# A minibinder for an XRE-family helix-turn-helix domain

The target is the XRE-family helix-turn-helix domain of a DNA-binding transcriptional regulator from Coprobacillaceae.

Target sequence: MYNNFNLRIGQYLKNARKKNGLTQEELGKMIGKSKAWYVDIERGKNNLYFSDAKSLCEALNIDINELAKYAGGNDFHPKK

Starting 69-residue binder: MSKEEKKELKRLKSLAEQIYEESKDYADNDAFDLLVKVIIDPEKYSLEKLKEIIEKALKALEEMKAAKQ

In silico complex, binder last:
Amino acid sequence: MYNNFNLRIGQYLKNARKKNGLTQEELGKMIGKSKAWYVDIERGKNNLYFSDAKSLCEALNIDINELAKYAGGNDFHPKK
Amino acid sequence: MSKEEKKELKRLKSLAEQIYEESKDYADNDAFDLLVKVIIDPEKYSLEKLKEIIEKALKALEEMKAAKQ
């Protein structure tokens, strides 16, 4: 089963990857990982560990703190 | 939310997860991207909207399966 933290990480990475004009295979190669490994991360199937998150954020030119904030679900708490 | 609506929401969420898992063997599609949003926060949507999103994703999956055999 999927968890929301991993699914949200995948959403964020997919959006950033597409903005960089990269295929899943290309991005995996940039950080020394297989296409299959990256696909599982992007789909929210596997946990993304900090060292790999750092590599991906560097490759995609995104802020790891913003990725972590998005994945924590800050915008899911309705105030009302 | 009534007991019956809550039961239906759980059923729809589970169905969305099944379709999403099955989609892993096929190309990207906006229908699957929207399905992820449903899985993350199904209560954000009406039951009618959930069914619509799921039906579109299922249709996309079935079409891709037919093309691939």
């Amino acid at each position: 089963m999927y968890n929301n933290f991993n699914l949200r990480i995948g959403q964020y990475l997919k959006n950033a990857r597409k903005k960089n004009g990269l295929t899943q295979e290309e991005l995996g190669k940039m950080i020394g990982k297989s296409k299959a490994w990256y696909v599982d991360i992007e789909r929210g199937k596997n946990n993304l560990y900090f060292s790999d998150a750092k590599s991906l954020c560097e490759a995609l030119n995104i802020d790891i703190n913003e990725l972590a904030k998005y994945a924590g679900g800050n915008d899911f708490h309705p105030k009302k | 939310m009534s007991k019956e609506e809550k039961k239906e929401l759980k059923r729809l969420k589970s169905l969305a997860e099944q379709i999403y898992e099955e989609s892993k063997d096929y190309a990207d599609n906006d229908a699957f991207d929207l399905l992820v949003k449903v899985i993350i926060d199904p209560e954000k949507y009406s039951l009618e909207k959930l069914k619509e999103i799921i039906e579109k994703a299922l249709k996309a999956l079935e079409e891709m399966k037919a093309a691939k055999q």

The site combines a small nonpolar patch, around target Tyr2 and Leu7, with many basic residues, including Arg8, Lys14, Lys18, Arg43 and Lys45. The binder's first helix lies against target Tyr2 and Arg43, its second runs along the target helix from Asn4 to Lys14, and the loop between them reaches target Lys18.

All structures and effects described here come from computation, and none has been measured experimentally. Each mutant is compared with the parent, the best design up to that point.

## Asp33→Gly

Predicted affinity falls sharply with Asp33→Gly. In the parent, this second-helix aspartate forms a salt bridge with target Lys14, whereas the mutant cannot be placed reliably on the target. Glycine removes the charge and makes the helix more flexible, and either could account for the loss.

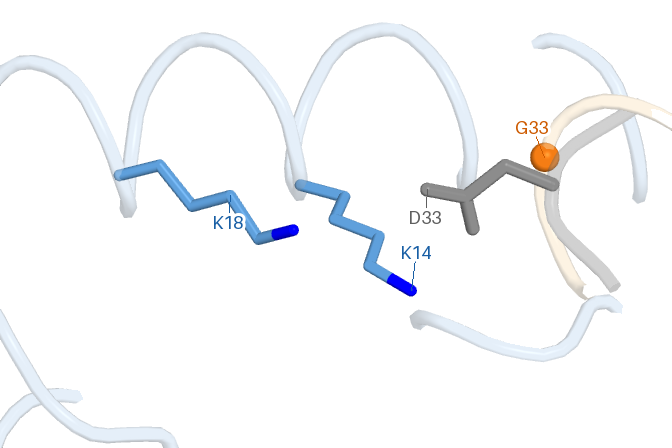
Asp33→Gly overlaid on the parent's pose, with the old residue in gray, the new in orange and target Lys14 and Lys18 in blue. These views use one predicted model apiece and draw its polar contacts as dashes; the description keeps to bonds found in a majority of the models.

## Val36→Pro

The Val36→Pro mutant has lower predicted affinity. Valine, in the second helix, rests against target Leu7 and Gln11. Proline keeps only the Gln11 contact, and binder Asp28 also loses its salt bridge to target Lys18. Lacking an amide hydrogen, proline may distort the helix as well as covering less nonpolar surface.

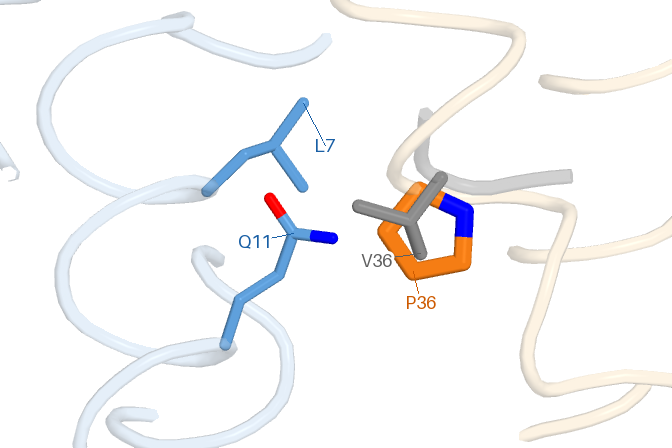
Val36→Pro beside target Leu7 and Gln11.

## Asp41→Glu

With Asp41→Glu, predicted affinity is much lower. The aspartate, in the loop after the second helix, has no lasting contact with the target, while the longer glutamate forms a salt bridge with target Arg8. The contacts do not explain the result, which shows that an added ion pair need not improve a design.

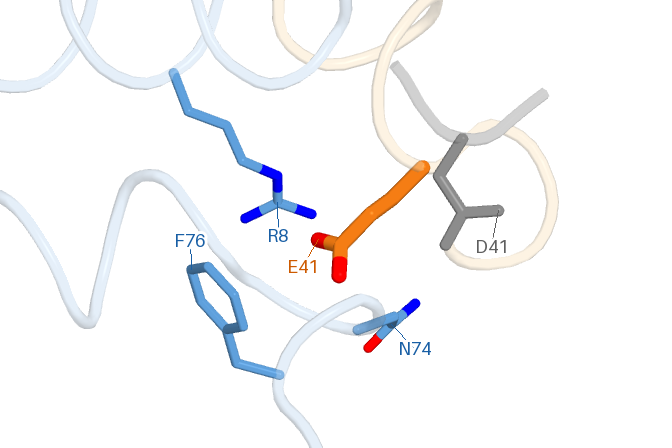
Asp41→Glu with target Arg8, Asn74 and Phe76.

## Ile39→Gly

Predicted affinity falls with Ile39→Gly. The second-helix isoleucine lies against target Leu7; glycine gives up that contact, and the binder sits differently on the target. Nonpolar bulk here probably helps to set the position of the helix.

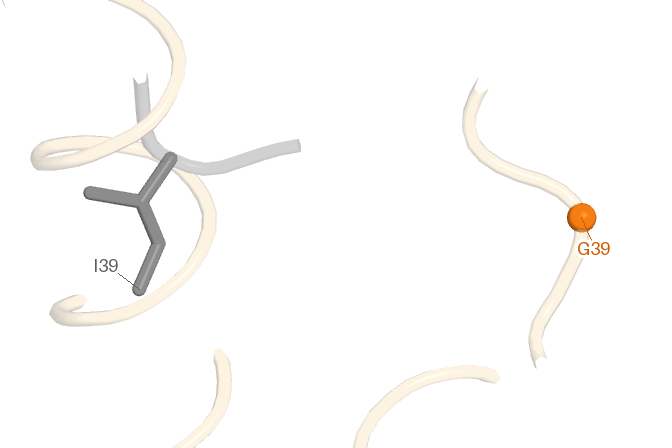
Ile39→Gly, with the parent superimposed on the mutant's pose.

## Asp28→Lys + Asp41→Leu

Together, Asp28→Lys + Asp41→Leu give a far lower predicted affinity. The parent's loop residue Asp28 pairs with target Lys14 and Lys18, while its Asp41 has no regular partner on the target. No dependable binding mode emerges for the mutant. Repulsion between lysines is plausible, but position 41 has already proved sensitive on its own.

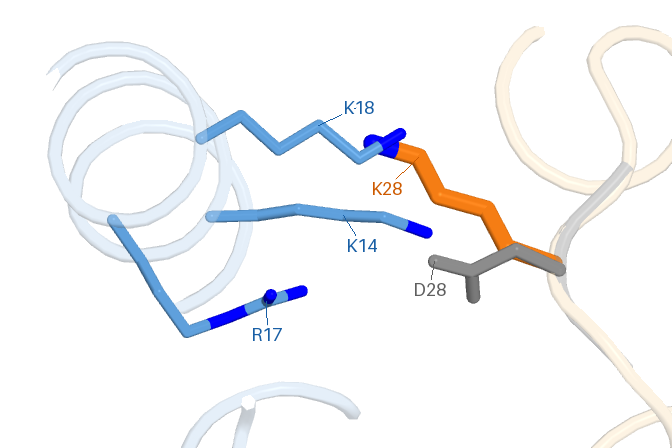
Asp28→Lys on the parent's pose, near target Lys14, Arg17 and Lys18.

## Glu17→Arg + Asp28→Ile + Asp33→Glu

Predicted affinity falls steeply for Glu17→Arg + Asp28→Ile + Asp33→Glu, and the binder's placement becomes uncertain. Binder Glu17, in the first helix, only grazes target Met1 and Tyr2, but both aspartates form salt bridges to target lysines. Isoleucine cannot replace such a bridge, and glutamate holds its charge farther out. The separate effects are unresolved.

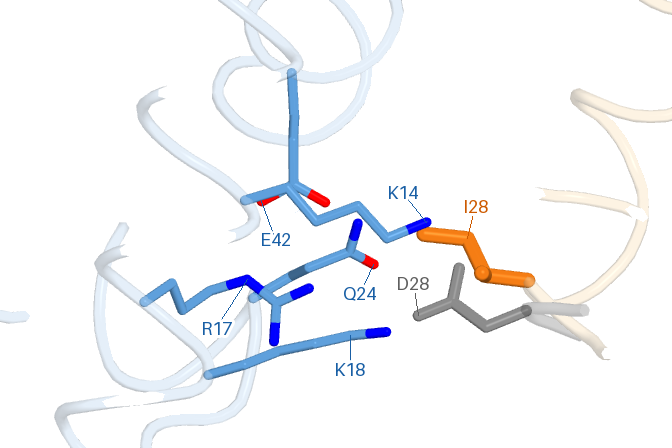
Asp28→Ile on the parent's pose, with target Lys14, Arg17, Lys18, Gln24 and Glu42.

## Ile40→Asn

Ile40→Asn leaves predicted affinity much lower. At the end of the second helix, isoleucine nestles among target Asn4, Leu7 and Arg8, and its backbone hydrogen-bonds to Asn4. The mutant has no well-defined bound position. Asparagine is similar in size but polar, which suggests that this spot needs a hydrophobic side chain.

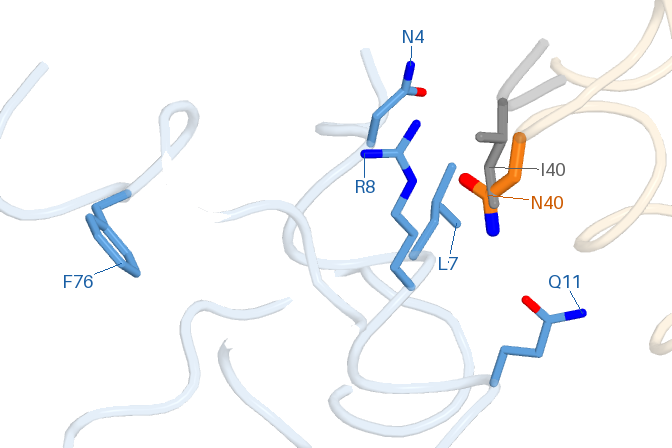
Ile40→Asn among target Asn4, Leu7, Arg8, Gln11 and Phe76.

## Asp28→Trp + Lys37→Asn

A large fall in predicted affinity follows Asp28→Trp + Lys37→Asn, and the complex cannot be modelled with confidence. Tryptophan puts a bulky neutral ring where a carboxylate engages target Lys14 and Lys18. Binder Lys37, in the second helix, merely brushes target Gln11, so the loop mutation is the likelier cause, though it is not isolated.

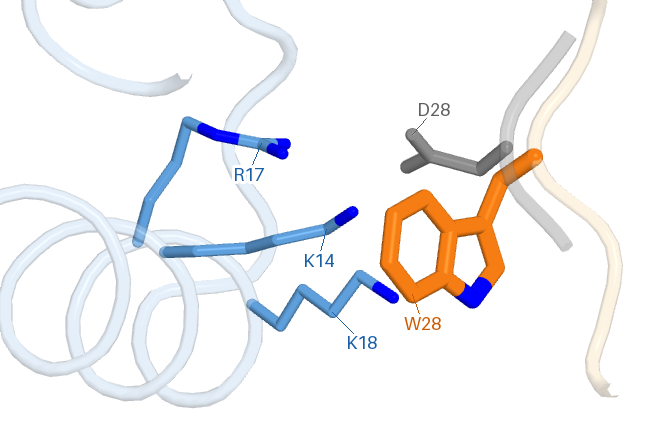
Asp28→Trp on the parent's pose, beside target Lys14, Arg17 and Lys18.

## Lys3→Glu + Lys10→Leu + Ala27→Ser

Predicted affinity rises with Lys3→Glu + Lys10→Leu + Ala27→Ser, and this mutant becomes the parent. In the loop, the serine hydrogen-bonds to target Gln24, where alanine has no stable contact. Its neighbours adjust: binder Asn29 gains a backbone hydrogen bond to target Lys14, while binder Asp28 leaves that lysine and settles against target Gln24, near the like charge of target Glu42.

Positions 3 and 10, in the first helix, stay out of the interface. Removing their lysines nevertheless makes the binder more negative, which may suit a basic site, so the serine cannot take sole credit.

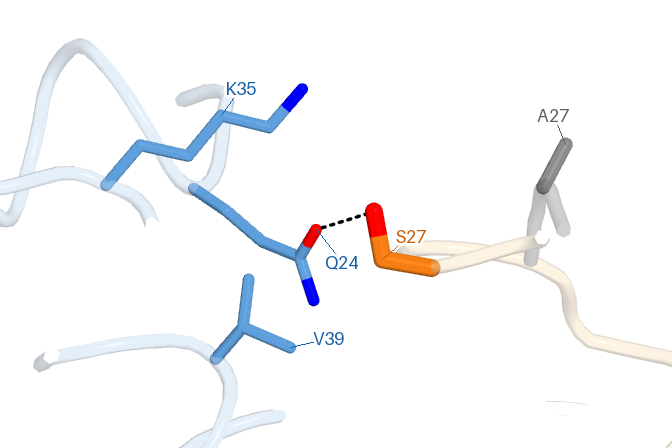
Ala27→Ser with target Gln24, Lys35 and Val39, the earlier binder overlaid on the mutant's pose.

## Lys24→Arg + Lys37→Asp

For Lys24→Arg + Lys37→Asp, predicted affinity is higher, and both mutations are carried forward. The parent's loop residue Lys24 forms a salt bridge with target Asp40 and leans on target Arg43. Arginine, with its broad guanidinium group, keeps both contacts and also reaches target Val39. At binder position 37, aspartate turns a glancing contact with target Gln11 into a hydrogen bond. Either mutation, or both, may supply the gain.

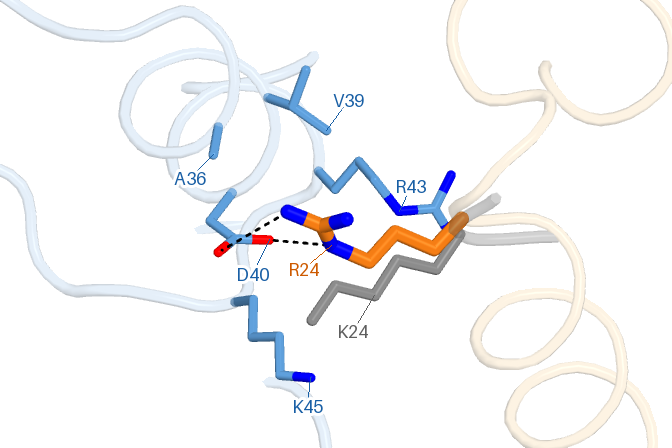
Lys24→Arg with target Ala36, Val39, Asp40, Arg43 and Lys45.

## Arg24→Glu

On the charge reversal Arg24→Glu, predicted affinity falls sharply. Glutamate still touches target Arg43 and finds a salt bridge with target Lys45, but it loses target Val39 and brings a negative charge close to target Asp40. Binder Glu17 and Glu21 also lose contacts with target Tyr2. Although the site is basic overall, the local acid appears to decide which charge fits here.

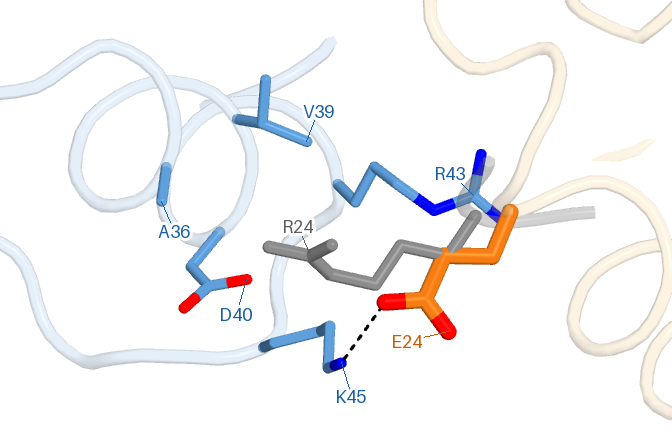
Arg24→Glu with target Ala36, Val39, Asp40, Arg43 and Lys45.

## Ser27→Gly + Asp28→Tyr + Ile39→Val

The mutant Ser27→Gly + Asp28→Tyr + Ile39→Val has far lower predicted affinity and no reliable docked arrangement. Glycine removes the hydroxyl that bonds to target Gln24, and tyrosine removes the charge that now pairs with target Arg17 and Lys18. Valine shortens the side chain facing target Leu7. All three could contribute.

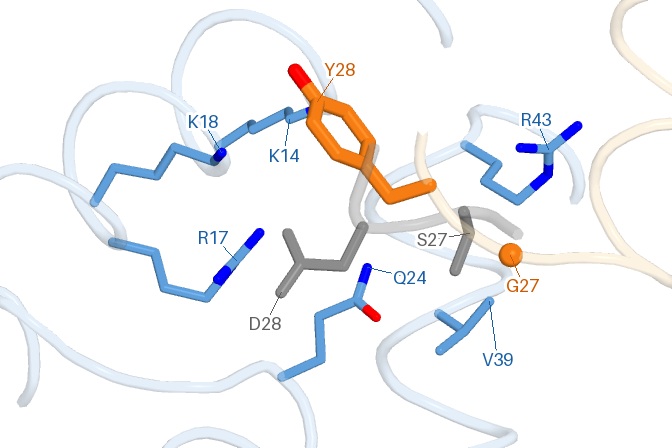
Ser27→Gly + Asp28→Tyr on the parent's pose, with target Lys14, Arg17, Lys18, Gln24, Val39 and Arg43.

## Tyr26→Phe

Predicted affinity rises with Tyr26→Phe, which is kept in the parent. Neither ring makes a persistent contact with the target. Nearby, binder Asp28 gains a backbone hydrogen bond to target Lys18, while binder Glu17 loses its packing against target Tyr2. The benefit seems indirect, perhaps because the loop settles differently without the hydroxyl.

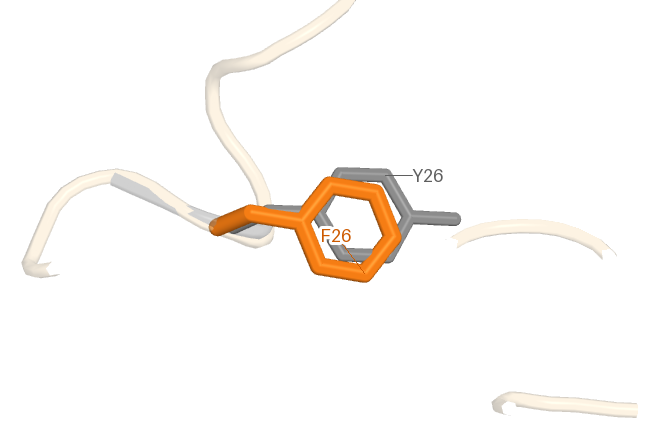
Tyr26→Phe in the binder.

## Tyr20→Leu + Glu21→Ala + Asp28→Thr

With Tyr20→Leu + Glu21→Ala + Asp28→Thr, predicted affinity is much lower and the binding mode is undefined. In the parent's first helix, Tyr20 lies against target Tyr2 and Arg43 and hydrogen-bonds with Arg43 through both its backbone and its hydroxyl. Leucine has neither the ring nor the hydroxyl. The other mutations remove the acids that pair with target Lys45, Arg17 and Lys18, so no single cause can be assigned.

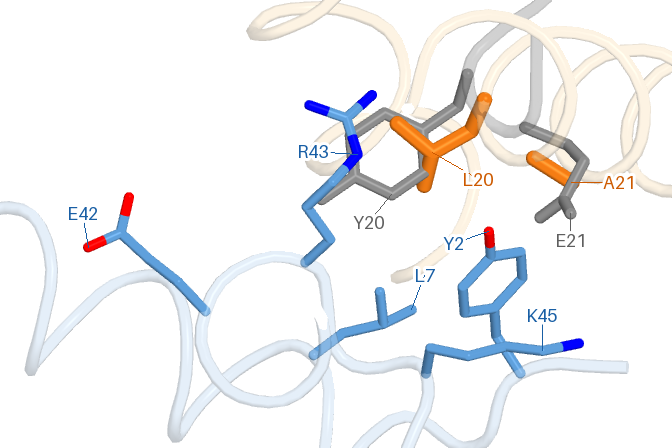
Tyr20→Leu + Glu21→Ala with target Tyr2, Leu7, Glu42, Arg43 and Lys45.

## Glu21→Gln

Predicted affinity is essentially unchanged by Glu21→Gln, and the parent is retained. Glutamate hydrogen-bonds to target Tyr2 and forms a salt bridge with target Lys45, whereas glutamine only skims target Tyr2 and Arg43. These polar bonds apparently add little, possibly because they barely repay the cost of displacing water.

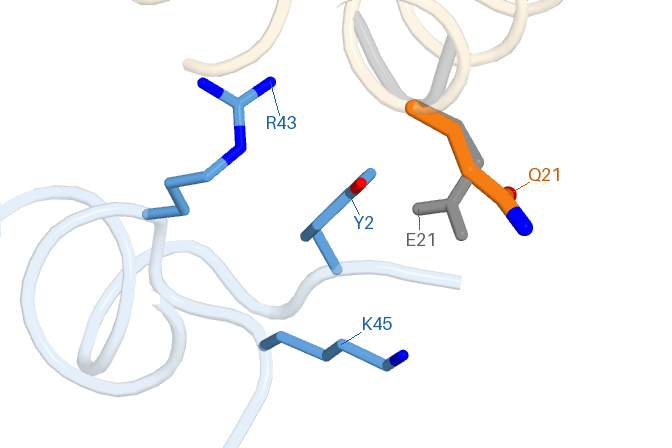
Glu21→Gln beside target Tyr2, Arg43 and Lys45.

## Arg24→Asn + Asp30→Pro

Arg24→Asn + Asp30→Pro gives a lower predicted affinity. Asparagine hydrogen-bonds to target Arg43 but lacks arginine's contacts with target Val39 and Asp40. At the start of the second helix, proline removes the salt bridges from binder Asp30 to target Lys14 and Lys18, and binder Asn29 loses its backbone bond to that Lys14. Both mutations give up ion pairs and may share the blame.

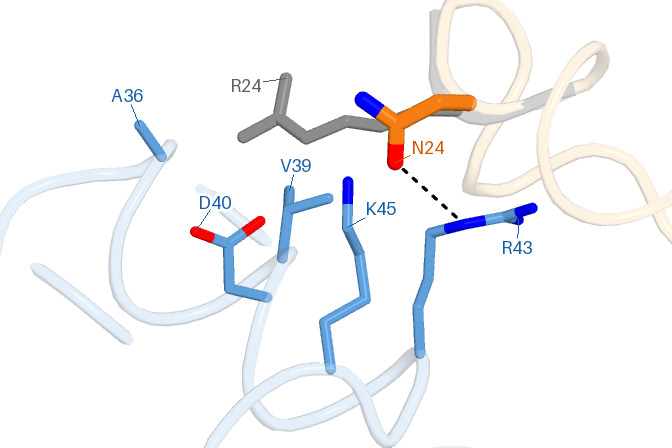
Arg24→Asn with target Ala36, Val39, Asp40, Arg43 and Lys45.

## Arg24→Met + Ser27→Gly

Predicted affinity falls steeply with Arg24→Met + Ser27→Gly. Methionine lies against target Tyr2 and Lys45 instead of pairing with target Asp40, and glycine loses the hydrogen bond to target Gln24. Binder Asp28 regains a salt bridge to target Lys14, but it and binder Tyr20 lose their backbone hydrogen bonds, and binder Glu21 loses its salt bridge. The spread of changes suggests that the replaced loop residues help to align their neighbours.

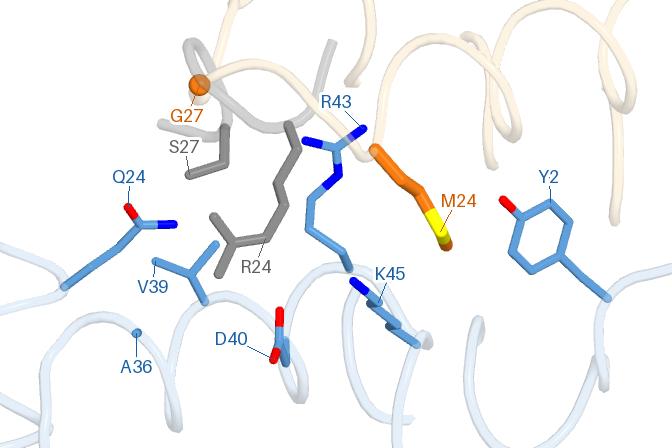
Arg24→Met + Ser27→Gly with target residues including Tyr2, Gln24, Asp40, Arg43 and Lys45.

## Glu17→Asp + Tyr20→Lys + Glu21→Val

For Glu17→Asp + Tyr20→Lys + Glu21→Val, predicted affinity is far lower, and no trustworthy model of the complex results. Lysine replaces the ring beside target Arg43 with a like charge. Since binder Glu17 is peripheral and position 21 tolerates glutamine, loss of the tyrosine is the leading explanation, although aspartate and valine may also weaken the first helix.

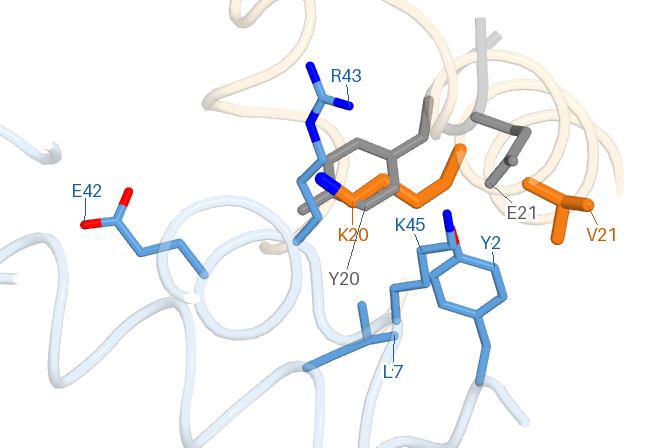
Tyr20→Lys + Glu21→Val with target Tyr2, Leu7, Glu42, Arg43 and Lys45.

## The resulting design

The best design carries Lys3→Glu + Lys10→Leu + Lys24→Arg + Tyr26→Phe + Ala27→Ser + Lys37→Asp. Its predicted affinity is much higher than that of the starting binder, and its interface is modelled with confidence.

Final sequence: MSEEEKKELLRLKSLAEQIYEESRDFSDNDAFDLLVDVIIDPEKYSLEKLKEIIEKALKALEEMKAAKQ

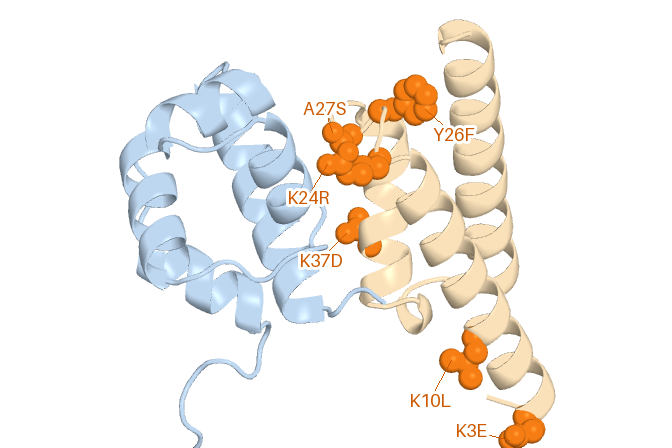
The final complex, with the target in pale blue, the binder in pale orange and the mutated side chains as orange spheres.

## What the target asks of a binder

The predictions favor hydrophobic side chains at binder positions 36, 39 and 40, around target Leu7, and a tyrosine at position 20 against target Tyr2 and Arg43. They also favor aspartates at binder positions 28, 30 and 33, facing target Lys14, Arg17 and Lys18. The evidence for positions 20, 28 and 30 comes only from combined mutations.

In the binder's loop, the preferred combination is a long cation at 24 for target Asp40, phenylalanine at 26 and a small hydrogen-bonding residue at 27 for target Gln24. Aspartate at binder position 37 offers a partner for target Gln11, while the charge at binder position 21 appears dispensable.

The predictions disfavor glycine or proline at the second helix's contact positions, a polar residue at 40, an acid at 24 and removal of the acids facing the basic cluster. They also favor leaving binder Asp41 in place, even though it makes no lasting contact with the target.